# Side-chain recognition between a minibinder and a Fibrobacter redox-active protein

The target, a redox-active protein (C_GCAxxG_C_C) from Fibrobacter: MAEKISEISKKFHADKRGNCAMSVAYGYARATGKSEAEAVEAAEMFRAFGGGKAPNGACGALYAAKMMQPDHADAIEDFFKRGAQNFTKCAEIRPNKVIPCNRCVELAGEALDFLNQ

The starting 92-residue minibinder: QKELTVSLSKLMNRLAEDIIRKYGDDPEMMRAFEQLMIPSVRKFLNGVIATERELIRMARRVARKHGFSKKTTDLLIAEIRKNFAKLAKENQ

Co-folded model of the target and the binder:
Amino acid sequence: MAEKISEISKKFHADKRGNCAMSVAYGYARATGKSEAEAVEAAEMFRAFGGGKAPNGACGALYAAKMMQPDHADAIEDFFKRGAQNFTKCAEIRPNKVIPCNRCVELAGEALDFLNQ
Amino acid sequence: QKELTVSLSKLMNRLAEDIIRKYGDDPEMMRAFEQLMIPSVRKFLNGVIATERELIRMARRVARKHGFSKKTTDLLIAEIRKNFAKLAKENQ
Repeated sequence: MAEKISEISKKFHADKRGNCAMSVAYGYARATGKSEAEAVEAAEMFRAFGGGKAPNGACGALYAAKMMQPDHADAIEDFFKRGAQNFTKCAEIRPNKVIPCNRCVELAGEALDFLNQ
Repeated sequence: QKELTVSLSKLMNRLAEDIIRKYGDDPEMMRAFEQLMIPSVRKFLNGVIATERELIRMARRVARKHGFSKKTTDLLIAEIRKNFAKLAKENQ
């Protein structure tokens, strides 16, 4: 039984192993059967997208999730919005204290878990 | 030969850093990079090592598909070439 993407991603972020975008990429890679080394490399691919630097200022966790499953990007965003008061950008989420960054990571991972059912 | 050993994750991370730094307020460039990122992530997850030629071909394909300008396409390709050359040199 594979561990949930959300749980792996949340722990990676809580352990301060990387930013929000890295955490989701790592969790997805591990949950889909990649080795630790491969998952660390997946995370490194997304290092540049933390801190609101993803395209359009998007939440890095959401951005990474959409990149993991691009054919389902709209569904992932819709799922994320339901847990983030319809916000998708770091500049909207952080100042308004909608949810903490660790929850953004978990929520993006949950969107991916939902697609895997 | 050396181009075939370049890590796709390292290349894409460096490319992302450069694109964000140089073109972060250029919406078309950021969209073009995002559209390149999608197939690159897929290749990485399938264990494929990308060549410079393959990445350039992908960049041209996404530019045609999404209608990006020649200027944006040429700049994206220039960044790909520069970062491949840097990583190939480091791996000697």

The site centres on the target's largely nonpolar Met45, Phe46, Phe49, Tyr63 and Met67, bordered by its charged Lys34, Glu41 and Glu44. The binder meets it with helix 1 (including positions 9 to 20) and helix 2 (including positions 30 to 45).

All structures and binding outcomes here are computed, not measured. Each design mutates the template, meaning the best binder so far.

## 1. p.Ser9Ile and p.Arg42His

Binder Ser9 rests against target Glu41 and Met45, while binder Arg42 grazes target Asp71. The pair is predicted to weaken binding greatly. Ile9 keeps serine's partners and His42 reaches target Pro70, so the contacts offer no clear explanation.

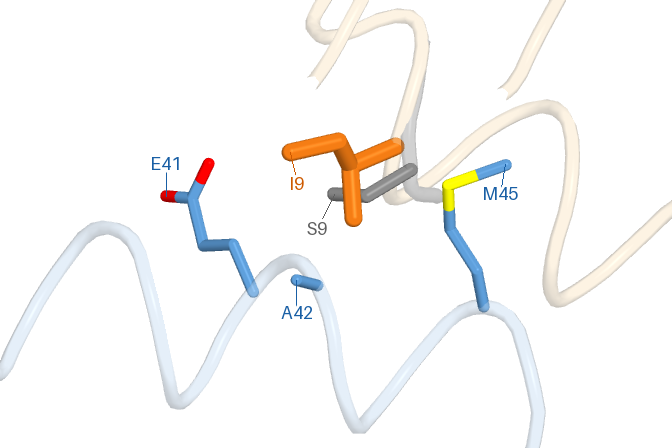
p.Ser9Ile beside target Glu41 and Met45, with the old side chain gray, the new orange and target residues blue. Only one of the repeated predictions is pictured each time, with dashes for its possible hydrogen bonds; only those that persist from model to model count as bonds in the text.

## 2. p.Val41Ile and p.Phe44Tyr

Binder Val41 touches target Phe46 and Met67; binder Phe44 covers target Glu41, Ala42 and Met45. This design ranks lower. Those contacts persist and Ile41 adds target Met68, but binder Phe33 leaves target Phe49, suggesting that added bulk shifts the fit.

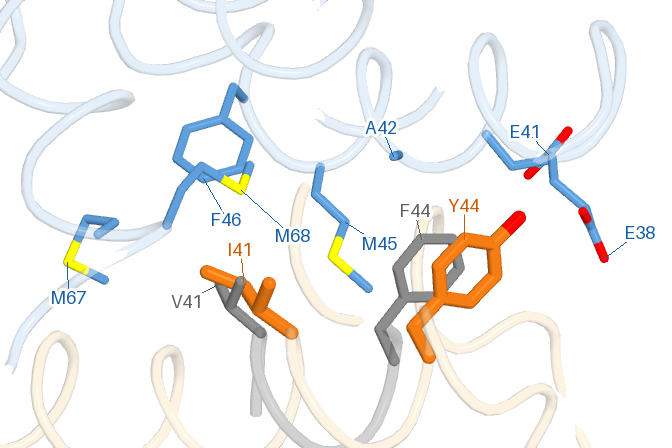
p.Val41Ile and p.Phe44Tyr with target Met45, Phe46 and Met67.

## 3. p.Glu17Lys and p.Ile38Leu

Binder Glu17 only brushes target Ala48, whereas binder Ile38 sits against target Met67 and Pro70. The design underperforms severely in silico. No reliable complex emerges, and either the charge reversal or the altered branching could be responsible.

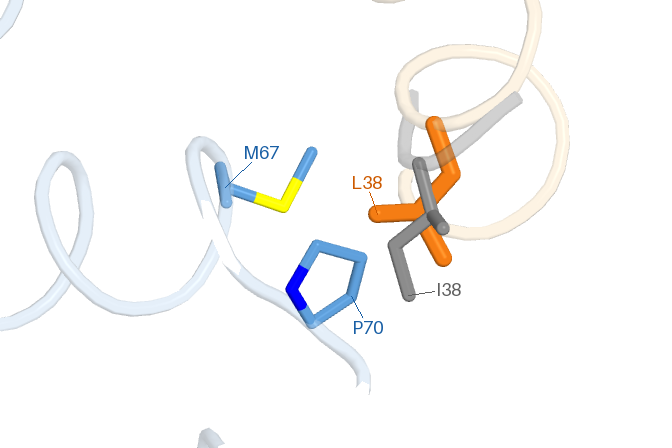
p.Ile38Leu with target Met67 and Pro70.

## 4. p.Ile38Val

Binder Ile38, facing target Met67 and Pro70, is shortened by one carbon. The mutation is expected to hurt. Valine retains both partners but probably fills the nonpolar space between them less completely.

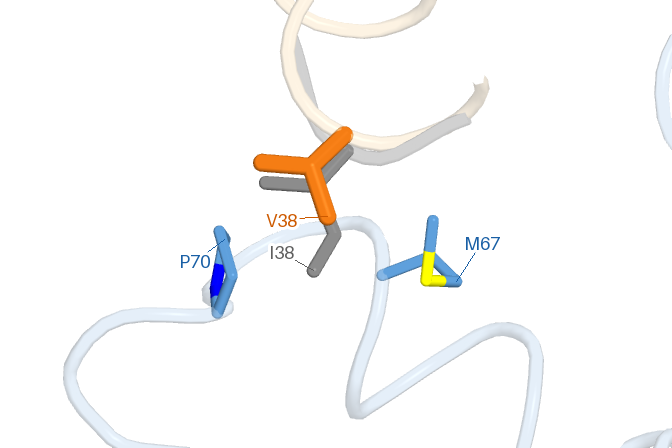
p.Ile38Val beside target Met67 and Pro70.

## 5. p.Phe33Val and p.Ile38Met

Binder Phe33 meets target Phe49, and binder Ile38 meets target Met67 and Pro70. Replacing both is predicted to impair binding sharply. The model cannot place the binder confidently; the lost ring or the more flexible methionine may contribute.

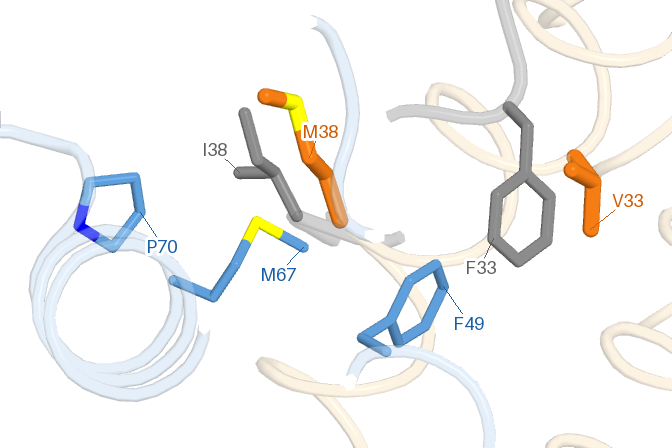
p.Phe33Val and p.Ile38Met with target Phe49, Met67 and Pro70.

## 6. p.Ser9Ala

Binder Ser9, against target Glu41 and Met45, loses its hydroxyl. The design ranks higher and becomes the template. Ala9 has the same neighbours, so the gain may reflect alanine's preference for helices, at least in this background.

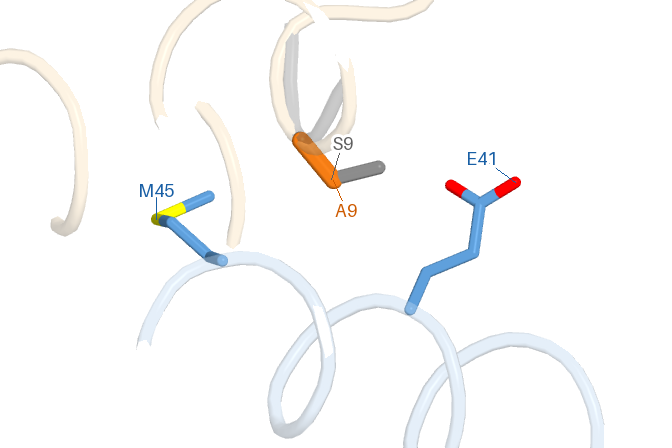
p.Ser9Ala beside target Glu41 and Met45.

## 7. p.Phe44Ser and p.Leu45His

Binder Phe44 spans target Glu41, Ala42 and Met45; binder Leu45 touches target Tyr28 and makes a backbone hydrogen bond to target Lys34. The design underperforms in silico. Ser44 retains only target Met45 and His45 makes glancing contacts, suggesting a cost from lost nonpolar coverage.

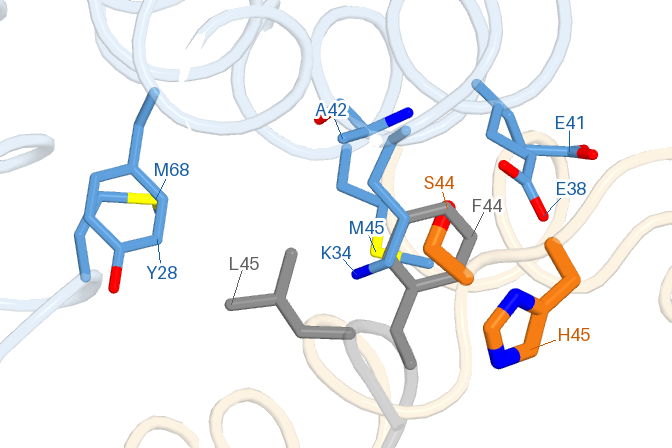
p.Phe44Ser and p.Leu45His with target Tyr28, Lys34 and Met45.

## 8. p.Ala16Ile and p.Leu45Ala

Binder Ala16 lies against target Phe49, and binder Leu45 engages target Tyr28 and Lys34. This combination ranks far lower. With no dependable pose, crowding at position 16 and lost packing at 45 both remain possible causes.

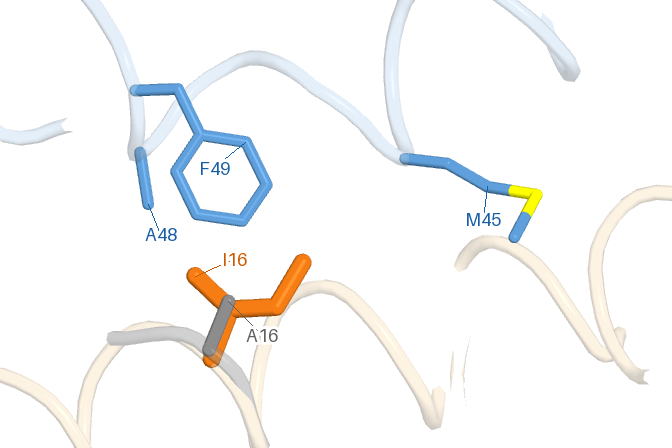
p.Ala16Ile with target Met45, Ala48 and Phe49.

## 9. p.Phe44Tyr and p.Leu45Met

Binder Phe44 covers target Glu41, Ala42 and Met45, while binder Leu45 adjoins target Tyr28 and Lys34. The mutations are predicted to weaken binding. Yet Tyr44 hydrogen-bonds to the backbone of target Glu38, and the methionine adds target Ala29. Perhaps the new bond fails to repay stripping water from the hydroxyl.

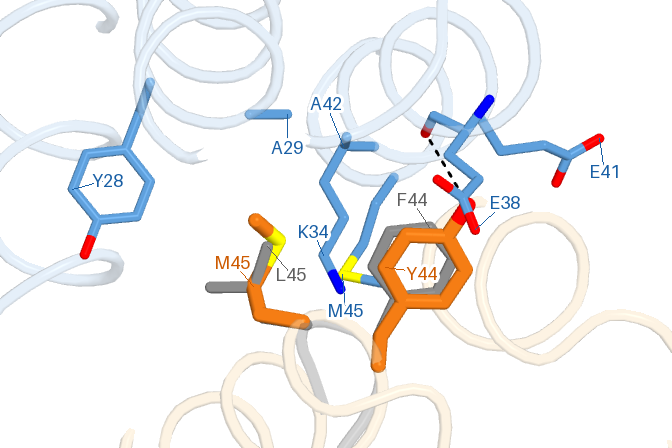
p.Phe44Tyr and p.Leu45Met with target Ala29, Lys34 and Glu38.

## 10. p.Asn13Met and p.Met37His

Binder Asn13 touches target Met45; binder Met37 sits among target Met45, Phe46, Phe49 and Met67. The pair is predicted to improve binding, and both enter the template. His37 hydrogen-bonds to target Tyr63 and the backbone of target Met45, while Met13 meets target Glu44. A ring that both packs and hydrogen-bonds plausibly suits this aromatic patch, though neither mutation is tested alone.

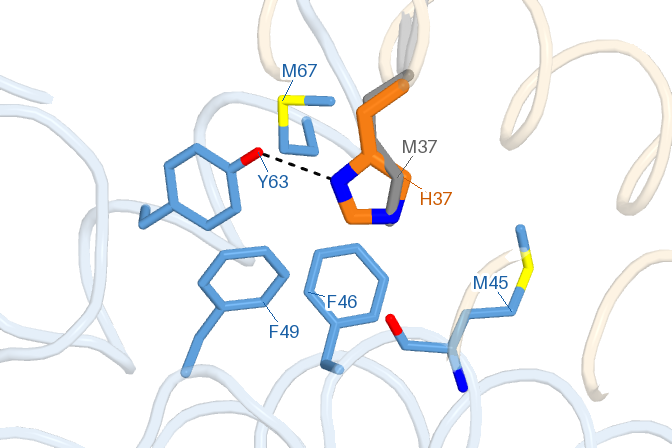
p.Met37His among target Met45, Phe46, Phe49, Tyr63 and Met67.

## 11. p.Leu45Met and p.Ile49Pro

Binder Leu45 makes a backbone hydrogen bond to target Lys34; binder Ile49, in a loop, has no lasting target contact. The design outperforms the template in silico and replaces it. The bond persists, and binder Met45 and Val41 both reach target Met68. Pro49 gains no partner, so either added packing or a stiffer loop may be responsible.

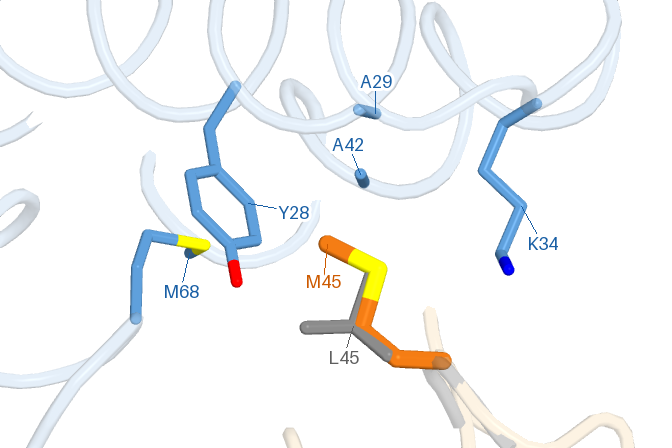
p.Leu45Met with target Tyr28, Lys34 and Met68.

## 12. p.Glu34Gln and p.Ile38Thr

Binder Glu34 leans on target Pro55 and Tyr63, and binder Ile38 on target Met67 and Pro70. These mutations are expected to hurt. Gln34 keeps its partners, but Thr38 loses target Met67. Reduced nonpolar packing is a plausible cause, as is the missing charge.

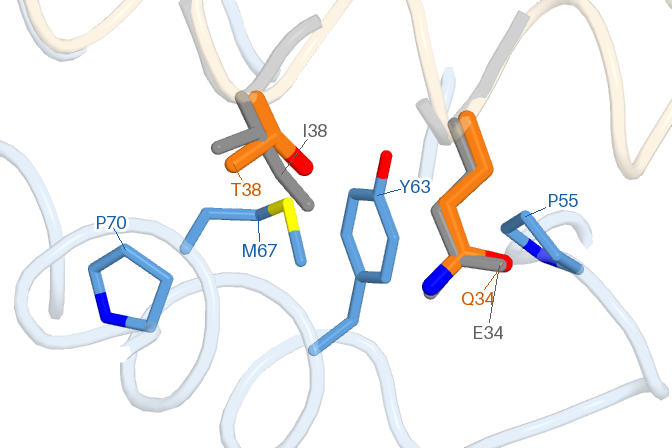
p.Glu34Gln and p.Ile38Thr with target Pro55, Tyr63, Met67 and Pro70.

## 13. p.His37Asn and p.Val41Leu

Binder His37 bonds to target Tyr63 within the aromatic patch; binder Val41 touches target Met45, Phe46 and Met68. The design ranks much lower. Asn37 keeps only target Met67, which Leu41 also reaches. Losing histidine's packing and hydrogen bond seems the likelier cause, although leucine's bulk may contribute.

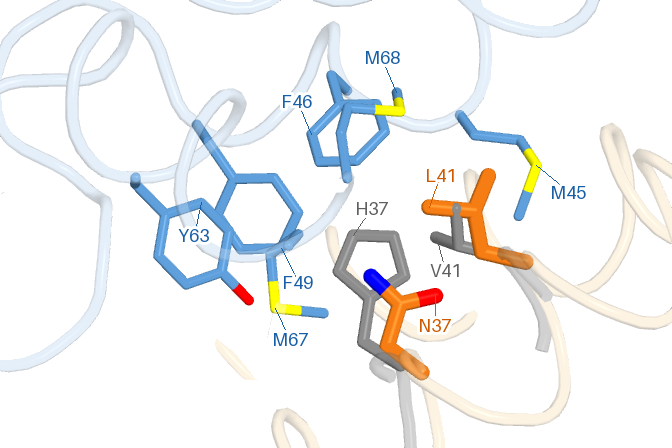
p.His37Asn and p.Val41Leu with target Phe46, Tyr63 and Met67.

## 14. p.Glu34Asp

Binder Glu34, beside target Pro55 and Tyr63, is shortened but stays acidic. This is predicted to impair binding greatly. Asp34 trades packing against target Tyr63 for a hydrogen bond, and binder Met45 shifts from target Met68 to target Tyr28 and Ala29. Charge alone is apparently insufficient; glutamate's reach or better helix formation may matter.

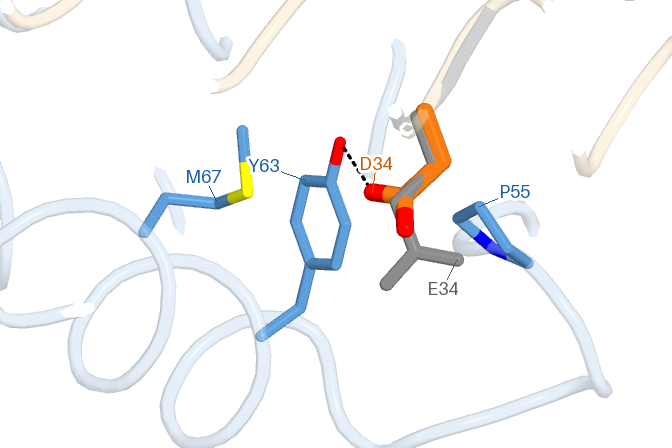
p.Glu34Asp with target Pro55, Tyr63 and Met67.

## 15. p.Met13His and p.Val41Ser

Binder Met13 touches target Glu44, while binder Val41 nestles against target Met45, Phe46 and Met68. In silico, the design underperforms heavily. His13 hydrogen-bonds to target Glu44 and meets target Arg47, but Ser41 hardly reaches its nonpolar neighbours, probably the costlier change.

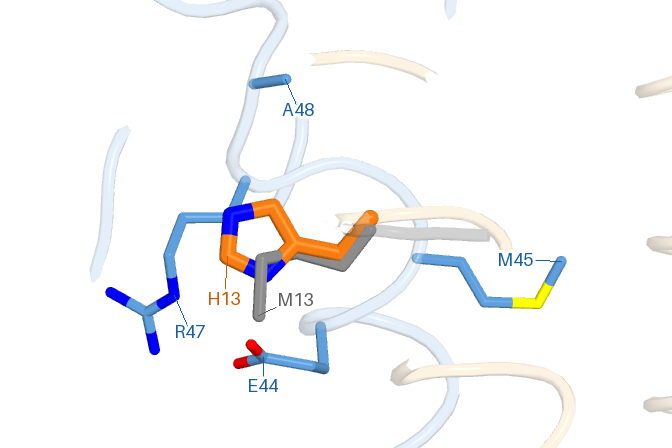
p.Met13His beside target Glu44 and Arg47.

## 16. p.Glu34Asp and p.His37Arg

Binder Glu34 and His37 both contact target Tyr63, with target Pro55 and Phe46 among their respective other partners. The pair is expected to hurt substantially. Both replacements hydrogen-bond to that tyrosine but no longer pack against it, and binder Ile20 and Met30 lose contacts. Aspartate alone is already costly, leaving arginine's share uncertain.

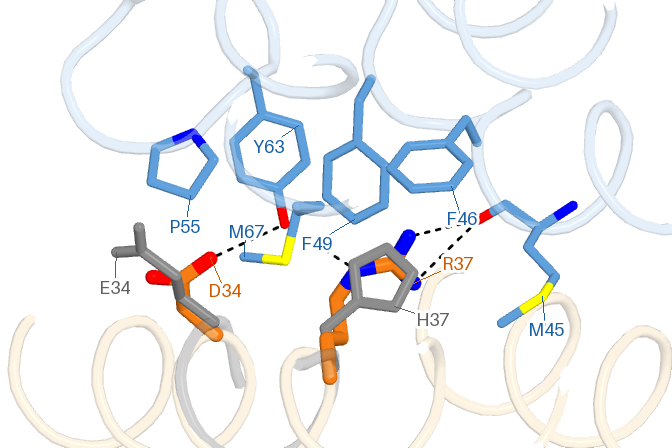
p.Glu34Asp and p.His37Arg with target Phe46, Pro55 and Tyr63.

## 17. p.Met12Ala

Binder Met12 lies against target Met45. Truncating it leaves the ranking about level, and the template stands. Ala12 still touches that residue, suggesting that a long side chain is unnecessary here.

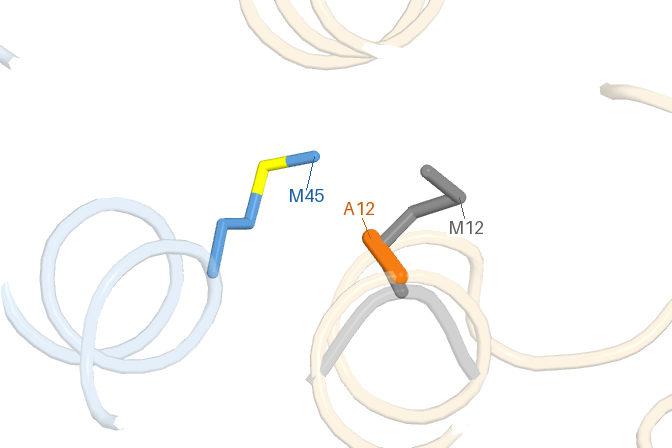
p.Met12Ala beside target Met45.

## 18. p.Met13His and p.Phe33Tyr

Binder Met13 contacts target Glu44, and binder Phe33 contacts target Phe49. Predicted binding hardly changes, so neither mutation is kept. His13 turns to target Arg47, while Tyr33 preserves the aromatic pairing. This tolerance of histidine points toward Ser41 as the liability in design 15.

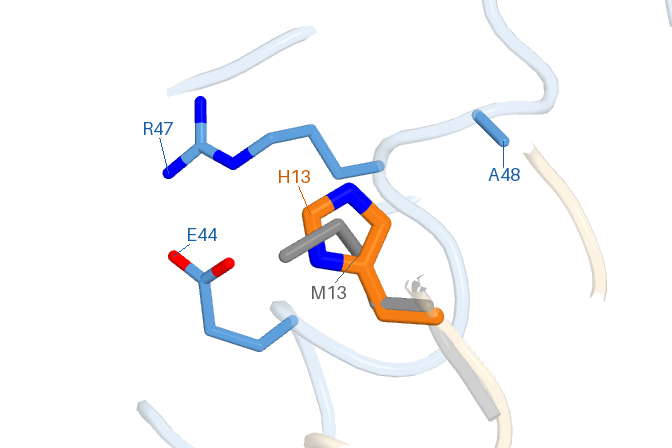
p.Met13His with target Glu44, Arg47 and Ala48.

## 19. p.Ala9Ser and p.Met45Leu

Binder Ala9 touches target Glu41; binder Met45 engages target Lys34 and Met68. Restoring both starting residues ranks about the same, and the template is retained. Ser9 adds target Met45, and Leu45 keeps the backbone bond but loses target Met68. The earlier gains may therefore depend on context or, for design 11, on the proline.

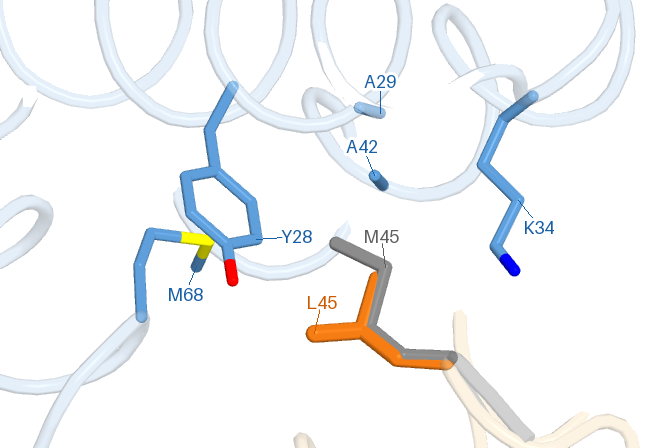
p.Met45Leu with target Tyr28, Lys34 and Met68.

## What the target favors

The best binder is design 11, carrying p.Ser9Ala, p.Asn13Met, p.Met37His, p.Leu45Met and p.Ile49Pro. It ranks far higher than the start, with a confidently predicted interface.

Its sequence: QKELTVSLAKLMMRLAEDIIRKYGDDPEMMRAFEQLHIPSVRKFMNGVPATERELIRMARRVARKHGFSKKTTDLLIAEIRKNFAKLAKENQ

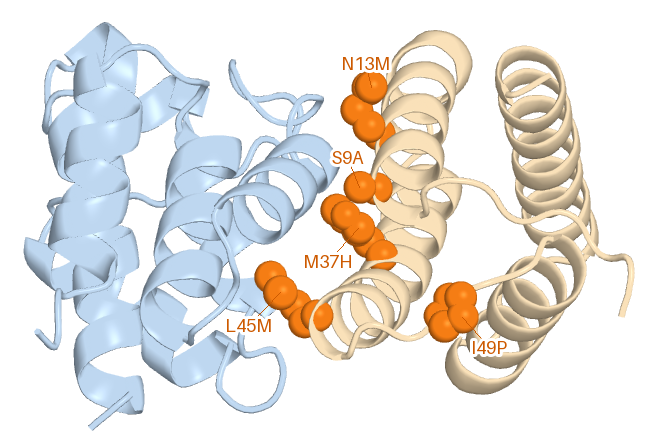
The final complex, with the target pale blue, the binder pale orange and side chains differing from the start as orange spheres.

The predictions favor a closely fitted helix 2 on the binder: Glu34 against target Pro55 and Tyr63, His37 packing into the aromatic patch while bonding to that tyrosine, and Ile38 bridging target Met67 and Pro70. Binder Val41 and Phe44 extend the nonpolar cover around target Met45. Among these five positions, only 34 and 38 are tested singly.

Binder Ala16, Ile20 and an aromatic residue at 33 surround target Phe49. A small side chain appears to suit binder position 9, leucine or methionine serves at 45, and positions 12 and 13 allow some variation.

The predictions disfavor shortening binder residues 34 or 38 and, on the evidence of paired mutations, enlarging 9, 16, 41 or 44, or putting small polar residues at 37, 41 or 44. They also disfavor hydrogen bonds gained at the expense of close packing.